Fitting a minibinder to a Sutterella H-NS-like protein

A tryptophan sits midway along a long helix of the target, its broad ring set among leucines and charged side chains. That target is a Sutterella protein containing a DNA-binding H-NS-like C-terminal domain, and the design made for it was a 94-residue minibinder.

Target sequence: MTTDEILNKVANHRQKQRELEEEWGQLREQALQECLRLIETFEFSASELNFGKDGRQAKPVIKNVGAPKFQNPDGPETWTGRGKRPAWYIKAKEAGFTDEDMFIEPAAADTEALPT

Starting binder: SESAAEREYRQEKKNEKLMELKLKRFKKIIKALKLIHPIMYLRMIAAAKKAAAGGKAKKKSPEDIEADELQDELDDVMDEIDDIEDEMAEVEAQ

Structure prediction before any mutation:
């Protein structure tokens, strides 16, 4: 086999590789639709899907320092517990909510109820 | 000894084979995903029928029988996936 014949075969393999990559993209979309159907039918939550398998559950997108610690009882806002307290947090404390009332438990709370 | 062109040819041939196996494996994964939904749905229907009968149904429902058949097919597909993964590992080791 000449050098030119070898290089032509390399080009053919590369072209086939590109065609296979296009098919991969189509199959990936099909698999995504099947996963979405399962999630809708069985109502899986985001935490259930991150079941410790791929590590994304252990590393949130906004990073550990930005992980929310408190939930606004009257709205969608959250706070990391770091930096300046949000106005809604101050207002909730004035309304009588405690830190425990607003605390977002990470998956498993290890705190015991204090009034035991 | 092997020339640079011959090494490139062998590497590209290996890359194509690996991609073909990856696609084959992924097609089997899609087949498996398509089986999971009807299995789980049939099991839900069978459980609802058993609950409506007060848990006293002695015979397997038609839904459980069908789900068992699909489960056998799913098990076969999972075995095929394992075989493809073994073949991929062999090609990668070349």
């Amino acid at each position: 086999m000449t050098t030119d014949e070898i290089l032509n075969k390399v080009a053919n393999h590369r072209q086939k590789q590109r065609e296979l990559e296009e098919e991969w993209g189509q199959l990936r979309e099909q698999a995504l639709q099947e996963c979405l159907r399962l999630i809708e039918t069985f109502e899986f939550s985001a935490s259930e899907l991150n079941f410790g398998k791929d590590g994304r559950q252990a590393k949130p997108v906004i990073k550990n320092v930005g992980a929310p610690k408190f939930q606004n009882p009257d709205g969608p806002e959250t706070w990391t517990g770091r930096g300046k307290r949000p106005a809604w947090y101050i207002k909730a404390k004035e309304a009588g909510f405690t830190d425990e009332d607003m605390f977002i438990e990470p998956a498993a709370a290890d705190t015991e109820a204090l009034p035991t | 000894s092997e020339s640079a062109a011959e090494r490139e040819y062998r590497q590209e041939k290996k890359n194509e084979k690996l991609m073909e196996l990856k696609l084959k494996r992924f097609k089997k994964i899609i087949k498996a995903l398509k089986l999971i939904h009807p299995i789980m749905y049939l099991r839900m229907i069978a459980a609802a029928k058993k609950a409506a009968a007060g848990g006293k149904a002695k015979k397997k429902s038609p839904e459980d029988i069908e789900a068992d058949e699909l489960q056998d097919e799913l098990d076969d597909v999972m075995d095929e996936i394992d075989d493809i993964e073994d073949e991929m590992a062999e090609v990668e080791a070349q």

The binder began with its first helix lying along the target's helix. Each mutant was made from the best design so far, called the template, and compared with it. Every structure and outcome here was computed rather than measured.

1. The first mutant changed binder Glu12 to Asp. The glutamate had touched target Val10 and formed a salt bridge with Arg14. Put simply, the change made the binder stick less tightly in the prediction. No reliable pose emerged, so any reason is tentative, but a charge held closer to the backbone may sit poorly beside the nonpolar valine.

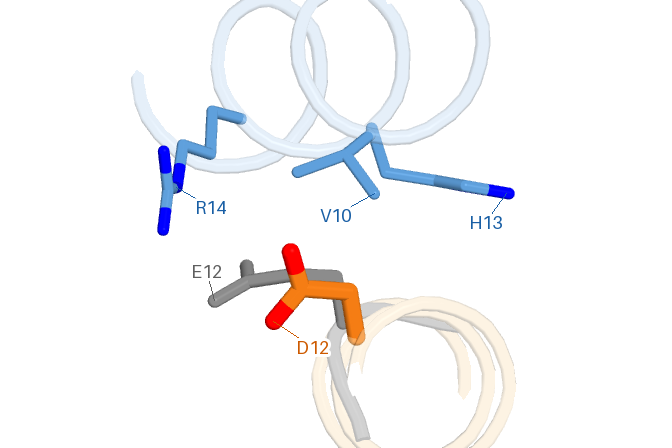
Glu12 to Asp, overlaid on the earlier pose, with the old side chain gray, the new one orange, and target Val10, His13 and Arg14 blue. The close-ups each come from a single predicted structure, whose polar contacts are dashed; only those that persist from model to model count as bonds in the text.

2. Binder Met19, which lay against target Gln17, Leu20, Glu21 and Trp24, was changed to Arg. This left the predicted hold looser than the template's. The mutant could not be placed with confidence. Arginine probably brought a charge where the leucine and tryptophan suited a greasy neighbor.

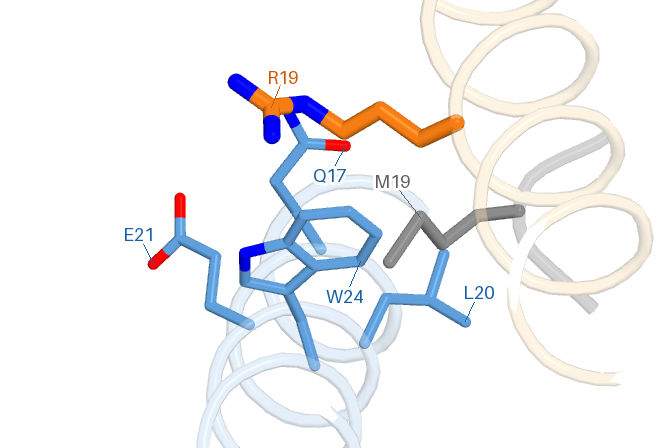
Met19 to Arg, with target Gln17, Leu20, Glu21 and Trp24.

3. Next, binder Glu6, resting on target Ile6, became Leu. The computed verdict was essentially unchanged binding. Leucine kept that contact and binder Ala5 joined it, while binder Tyr9 and Ile30 lost target Val10 and Gln30, respectively. The gains and losses may have cancelled.

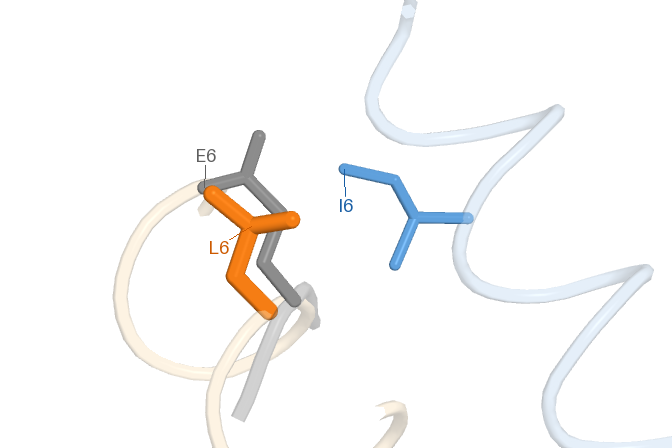
Glu6 to Leu beside target Ile6, with the old binder overlaid on the new pose.

4. This mutant paired Glu12 to Ala with Tyr41 to Thr. The glutamate had met target Val10 and Arg14, while the tyrosine only grazed Phe42. The pair was predicted to bind far more tightly, and it became the template. Ala12 kept the valine contact without the salt bridge, and Thr41 remained marginal. Among other shifts, binder His37 reached target Phe42, and binder Leu23 traded target Leu20 for Leu27. A small, helix-favoring alanine may have let the helices settle together, though neither change was tested alone.

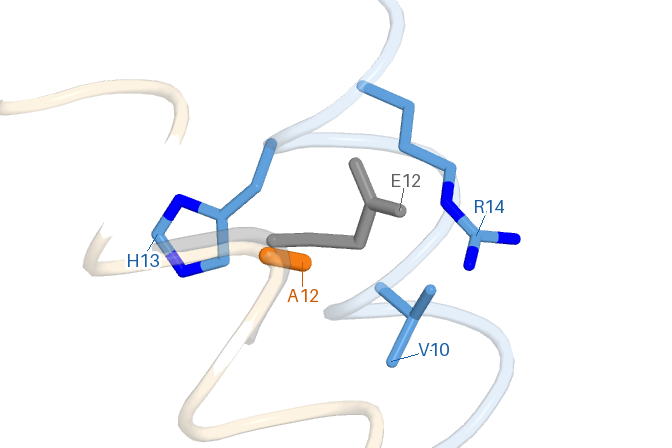
Glu12 to Ala near target Val10, His13 and Arg14, with the old binder overlaid on the new pose.

5. Binder Lys34, which leaned on target Glu34, was changed to Arg. In a test, this mutant would be expected to come out level with the template. Arginine added a salt bridge to that glutamate and a hydrogen bond to target Gln30. Such bonds compete with water, which may be why they brought no clear benefit.

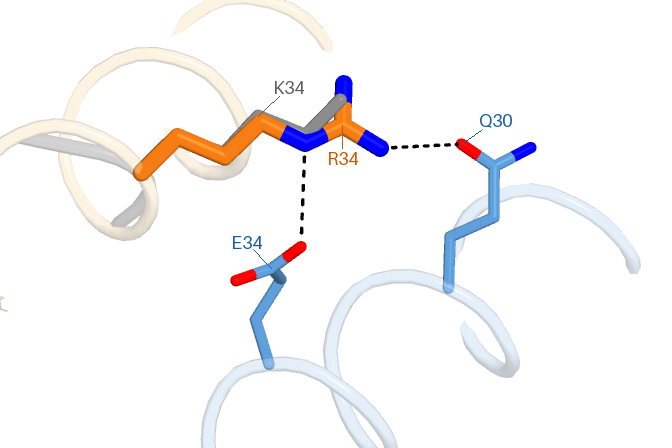
Lys34 to Arg, with target Gln30 and Glu34.

6. Changing binder Phe26 to Met replaced a ring that touched target Trp24, Leu27, Arg28 and Ala31. The calculation suggested better binding, and the change was carried forward. Methionine kept all those partners except the alanine, and binder Leu33 picked up target Glu34. A flexible chain probably fitted beside the tryptophan more easily than a rigid ring.

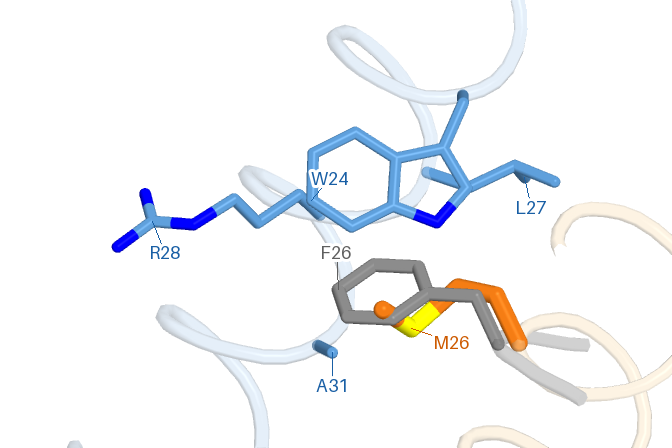
Phe26 to Met, with target Trp24, Leu27, Arg28 and Ala31.

7. Binder Lys60, a loop residue with no lasting target contact, became Glu. In short, the modelled binder stuck about as well as before. Glutamate found no steady partner either, so the reversed charge apparently mattered little.

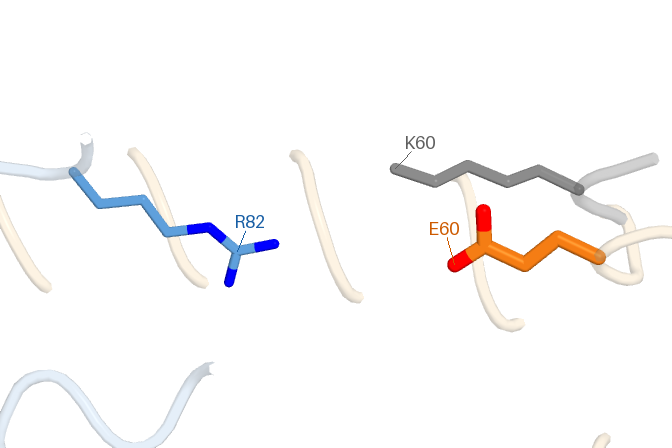
Lys60 to Glu, with target Arg82.

8. Binder Glu8, which touched target Val10 and made a salt bridge with Arg14, was changed to Ala. That left the predicted hold much as it was. Alanine only brushed those residues, suggesting that the bridge had contributed little overall.

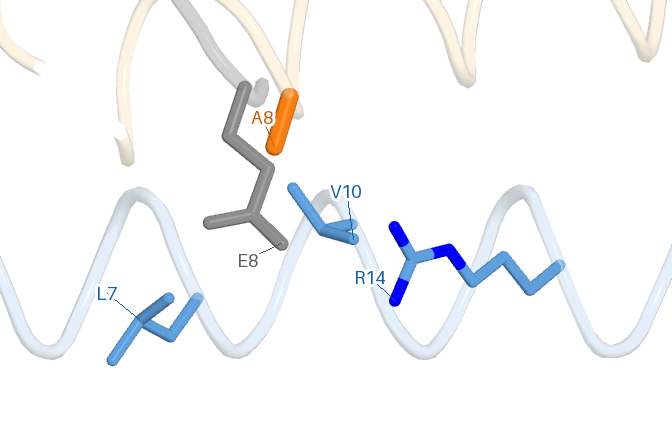
Glu8 to Ala, with target Leu7, Val10 and Arg14.

9. Here Met40 to Ile came with a return of Thr41 to Tyr. The binder's methionine had reached target Phe42 and Phe44, while the threonine skimmed Phe42. The verdict was reduced binding in the prediction. Ile40 kept only Phe42, Tyr41 had no steady partner, and binder Met26 lost target Arg28. Isoleucine's shorter, branched chain is a plausible cause, but the tyrosine may share the blame.

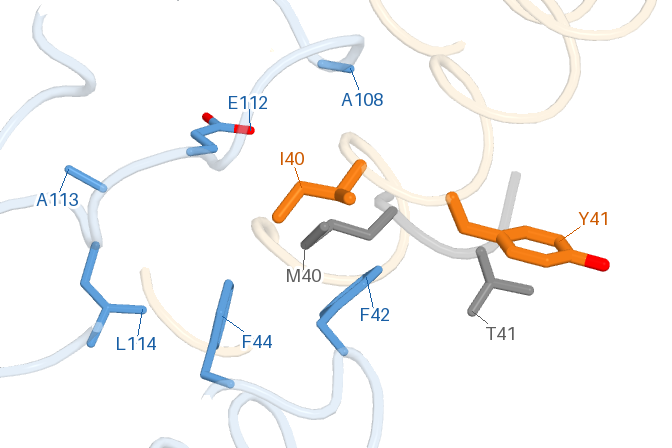
Met40 to Ile and Thr41 to Tyr, with target residues including Phe42 and Phe44.

10. Binder His37, nestled among target Arg37, Leu38, Thr41 and Phe42, became Tyr. This mutant was computed to bind about as tightly as the template. Tyrosine kept the same neighbors, so either ring seemed to suit the spot. Farther away, binder Glu8 let go of target Val10 and Arg14.

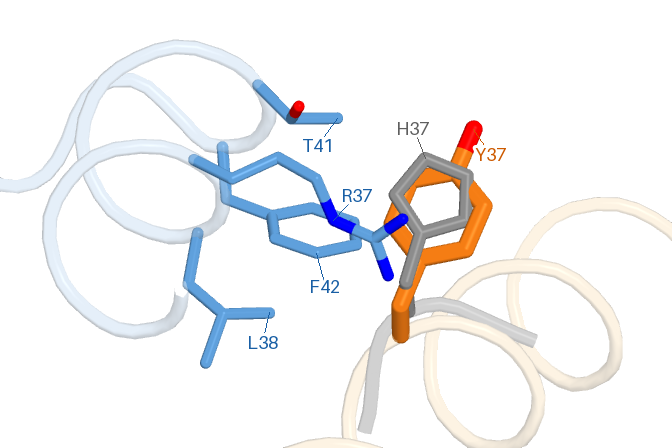
His37 to Tyr, with target Arg37, Leu38, Thr41 and Phe42.

11. On the binder's second helix, Glu73 had no regular contact with the target and was changed to Val. If tested, the mutant would be expected to match the template. Valine also stayed clear, presumably too distant to offer the target its nonpolar surface.

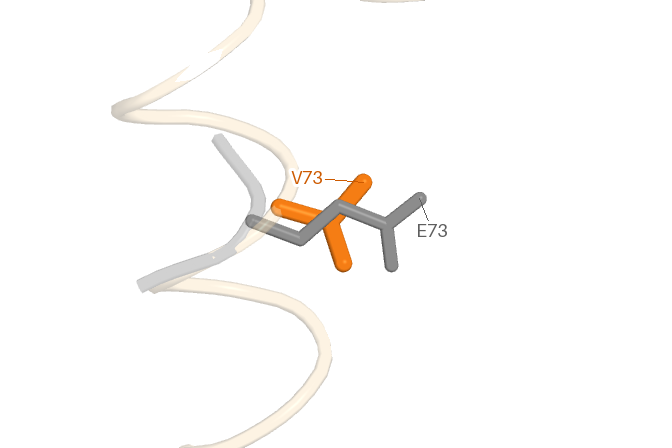
Glu73 to Val, with no target residue near enough to draw.

12. Lys34 to Arg and His37 to Tyr were then combined. The binder's lysine had touched target Glu34, and its histidine target Arg37, Leu38, Thr41 and Phe42. Modelling suggested roughly unchanged binding. Arginine formed its salt bridge and tyrosine kept the histidine's partners, while binder Ile30 lost target Gln30. The two individually neutral changes showed no sign of cooperating.

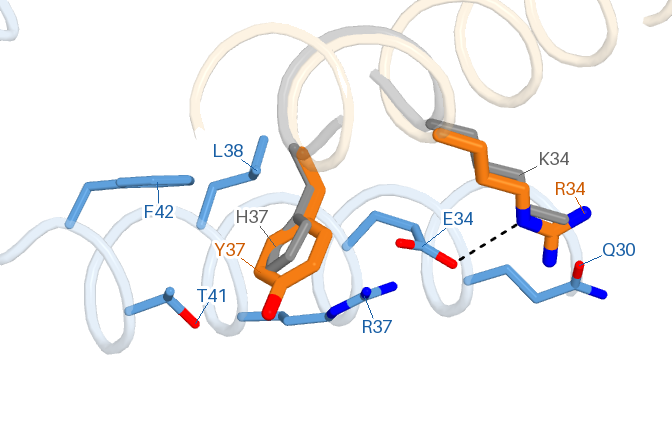
Lys34 to Arg and His37 to Tyr, with target Gln30, Glu34, Arg37, Leu38, Thr41 and Phe42.

13. Binder Asp68, another second-helix residue without a steady target partner, became Tyr. Simply put, the binder was predicted to stick much as before. The larger side chain grazed target Asp110, probably too lightly to matter.

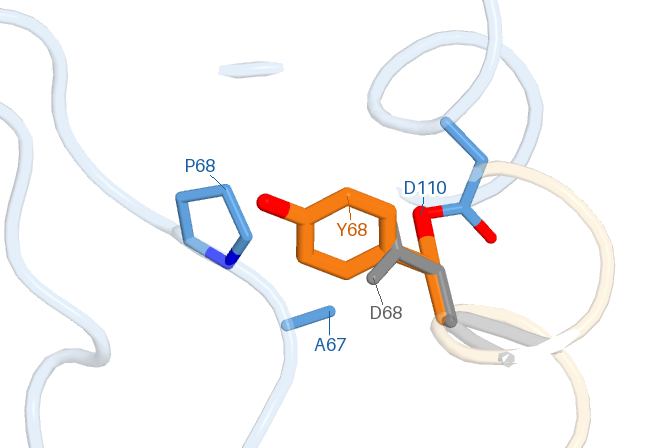
Asp68 to Tyr near target Ala67, Pro68 and Asp110, with the old binder overlaid on the new pose.

14. Back on the first helix, binder Ile29 made no consistent target contact and was changed to Gly. This left the computed hold looser than the template's. Glycine made no steady contact either, so the contacts do not explain the result. Its flexibility may have destabilized the helix that presents the binding side chains.

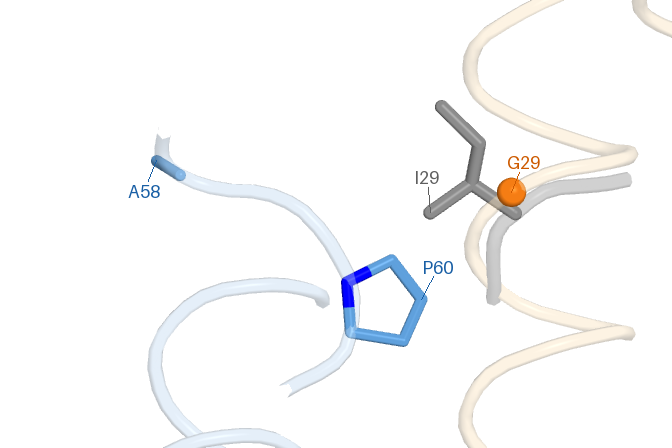
Ile29 to Gly, with target Ala58 and Pro60.

15. Binder Asp68, still without a target partner, was next changed to Asn. The predicted verdict was no real change in binding. Asparagine did not engage the target either, suggesting that the negative charge here was dispensable.

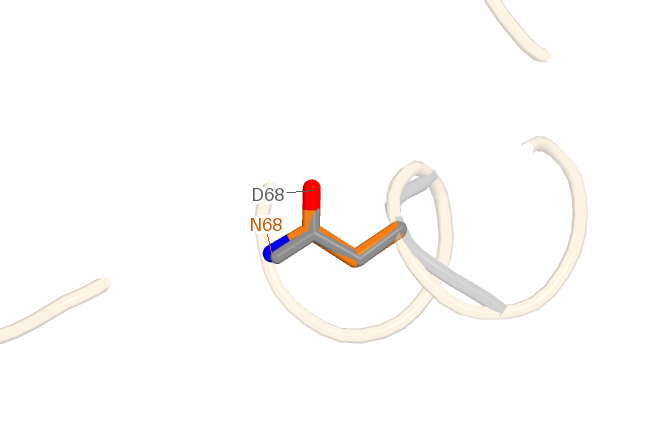
Asp68 to Asn, with the old binder overlaid on the new pose and no target residue close enough to show.

16. Asp68 to Thr was paired with Ile81 to Val, both at second-helix positions lacking stable target contacts. The modelled mutant bound about as tightly as the template. Neither new residue gained a partner. Binder Met19 lost target Gln17 and binder Met26 lost target Arg28, apparently at little cost.

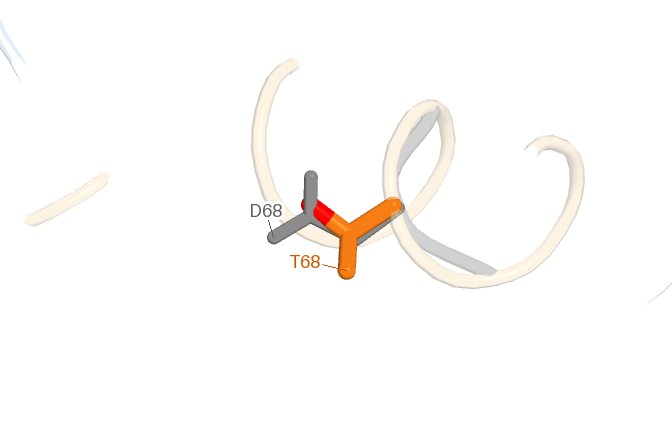
Asp68 to Thr, with the old binder overlaid on the new pose and no target residue within drawing range.

17. Binder Ile30, which sat against target Leu27, Gln30 and Ala31, became Met. In a test, it would be expected to come out ahead, and it became the template. Methionine kept those partners and extended to target Glu34, although binder Lys34 lost that glutamate and binder Leu23 lost target Leu27. The longer, unbranched chain probably followed the target's surface better.

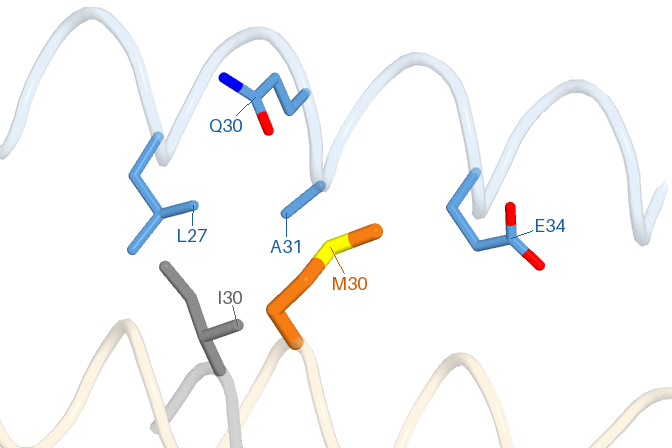
Ile30 to Met, with target Leu27, Gln30, Ala31 and Glu34.

18. Binder Leu23, in contact with target Glu23 and Trp24, was changed to Val. The calculation pointed to about the same binding, so the template stayed. Valine kept both partners and added target Leu20, while binder Asp86 lost target Lys84. The position seemed to tolerate a smaller nonpolar side chain.

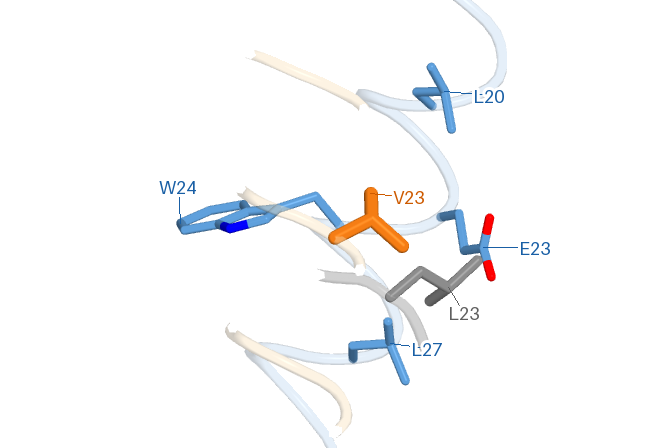
Leu23 to Val, with target Leu20, Glu23, Trp24 and Leu27.

The best design was mutant 17, which carried Glu12 to Ala, Phe26 to Met, Ile30 to Met and Tyr41 to Thr. It was predicted to bind far better than the start, with a confidently modelled interface.

Final binder: SESAAEREYRQAKKNEKLMELKLKRMKKIMKALKLIHPIMTLRMIAAAKKAAAGGKAKKKSPEDIEADELQDELDDVMDEIDDIEDEMAEVEAQ

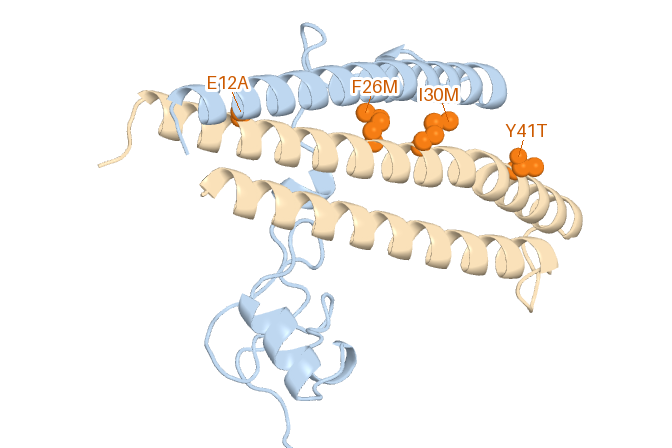
The whole final complex, with the target pale blue, the binder pale orange, and side chains that differ from the start as orange spheres.

For this target, the predictions favor a long binder helix with flexible, nonpolar side chains at its center. Methionine suited binder positions 19, 26 and 30, around target Trp24 and Leu27, and either leucine or valine served at binder position 23. Near target Phe42, binder position 37 accepted histidine or tyrosine, and Met40 with Thr41 was preferred to Ile40 with Tyr41. At the other end, binder Tyr9 covered target Ile6 through His13, and a small alanine at binder position 12 was favored, at least alongside the binder's Thr41.

The predictions argue against aspartate at binder position 12, arginine at 19 and glycine at 29, even though that last position had no steady target contact. Adding a salt bridge at 34, removing one at 8, and the changes tried in the loop and second helix made little difference. What they appear to reward is a close nonpolar fit along an intact first helix.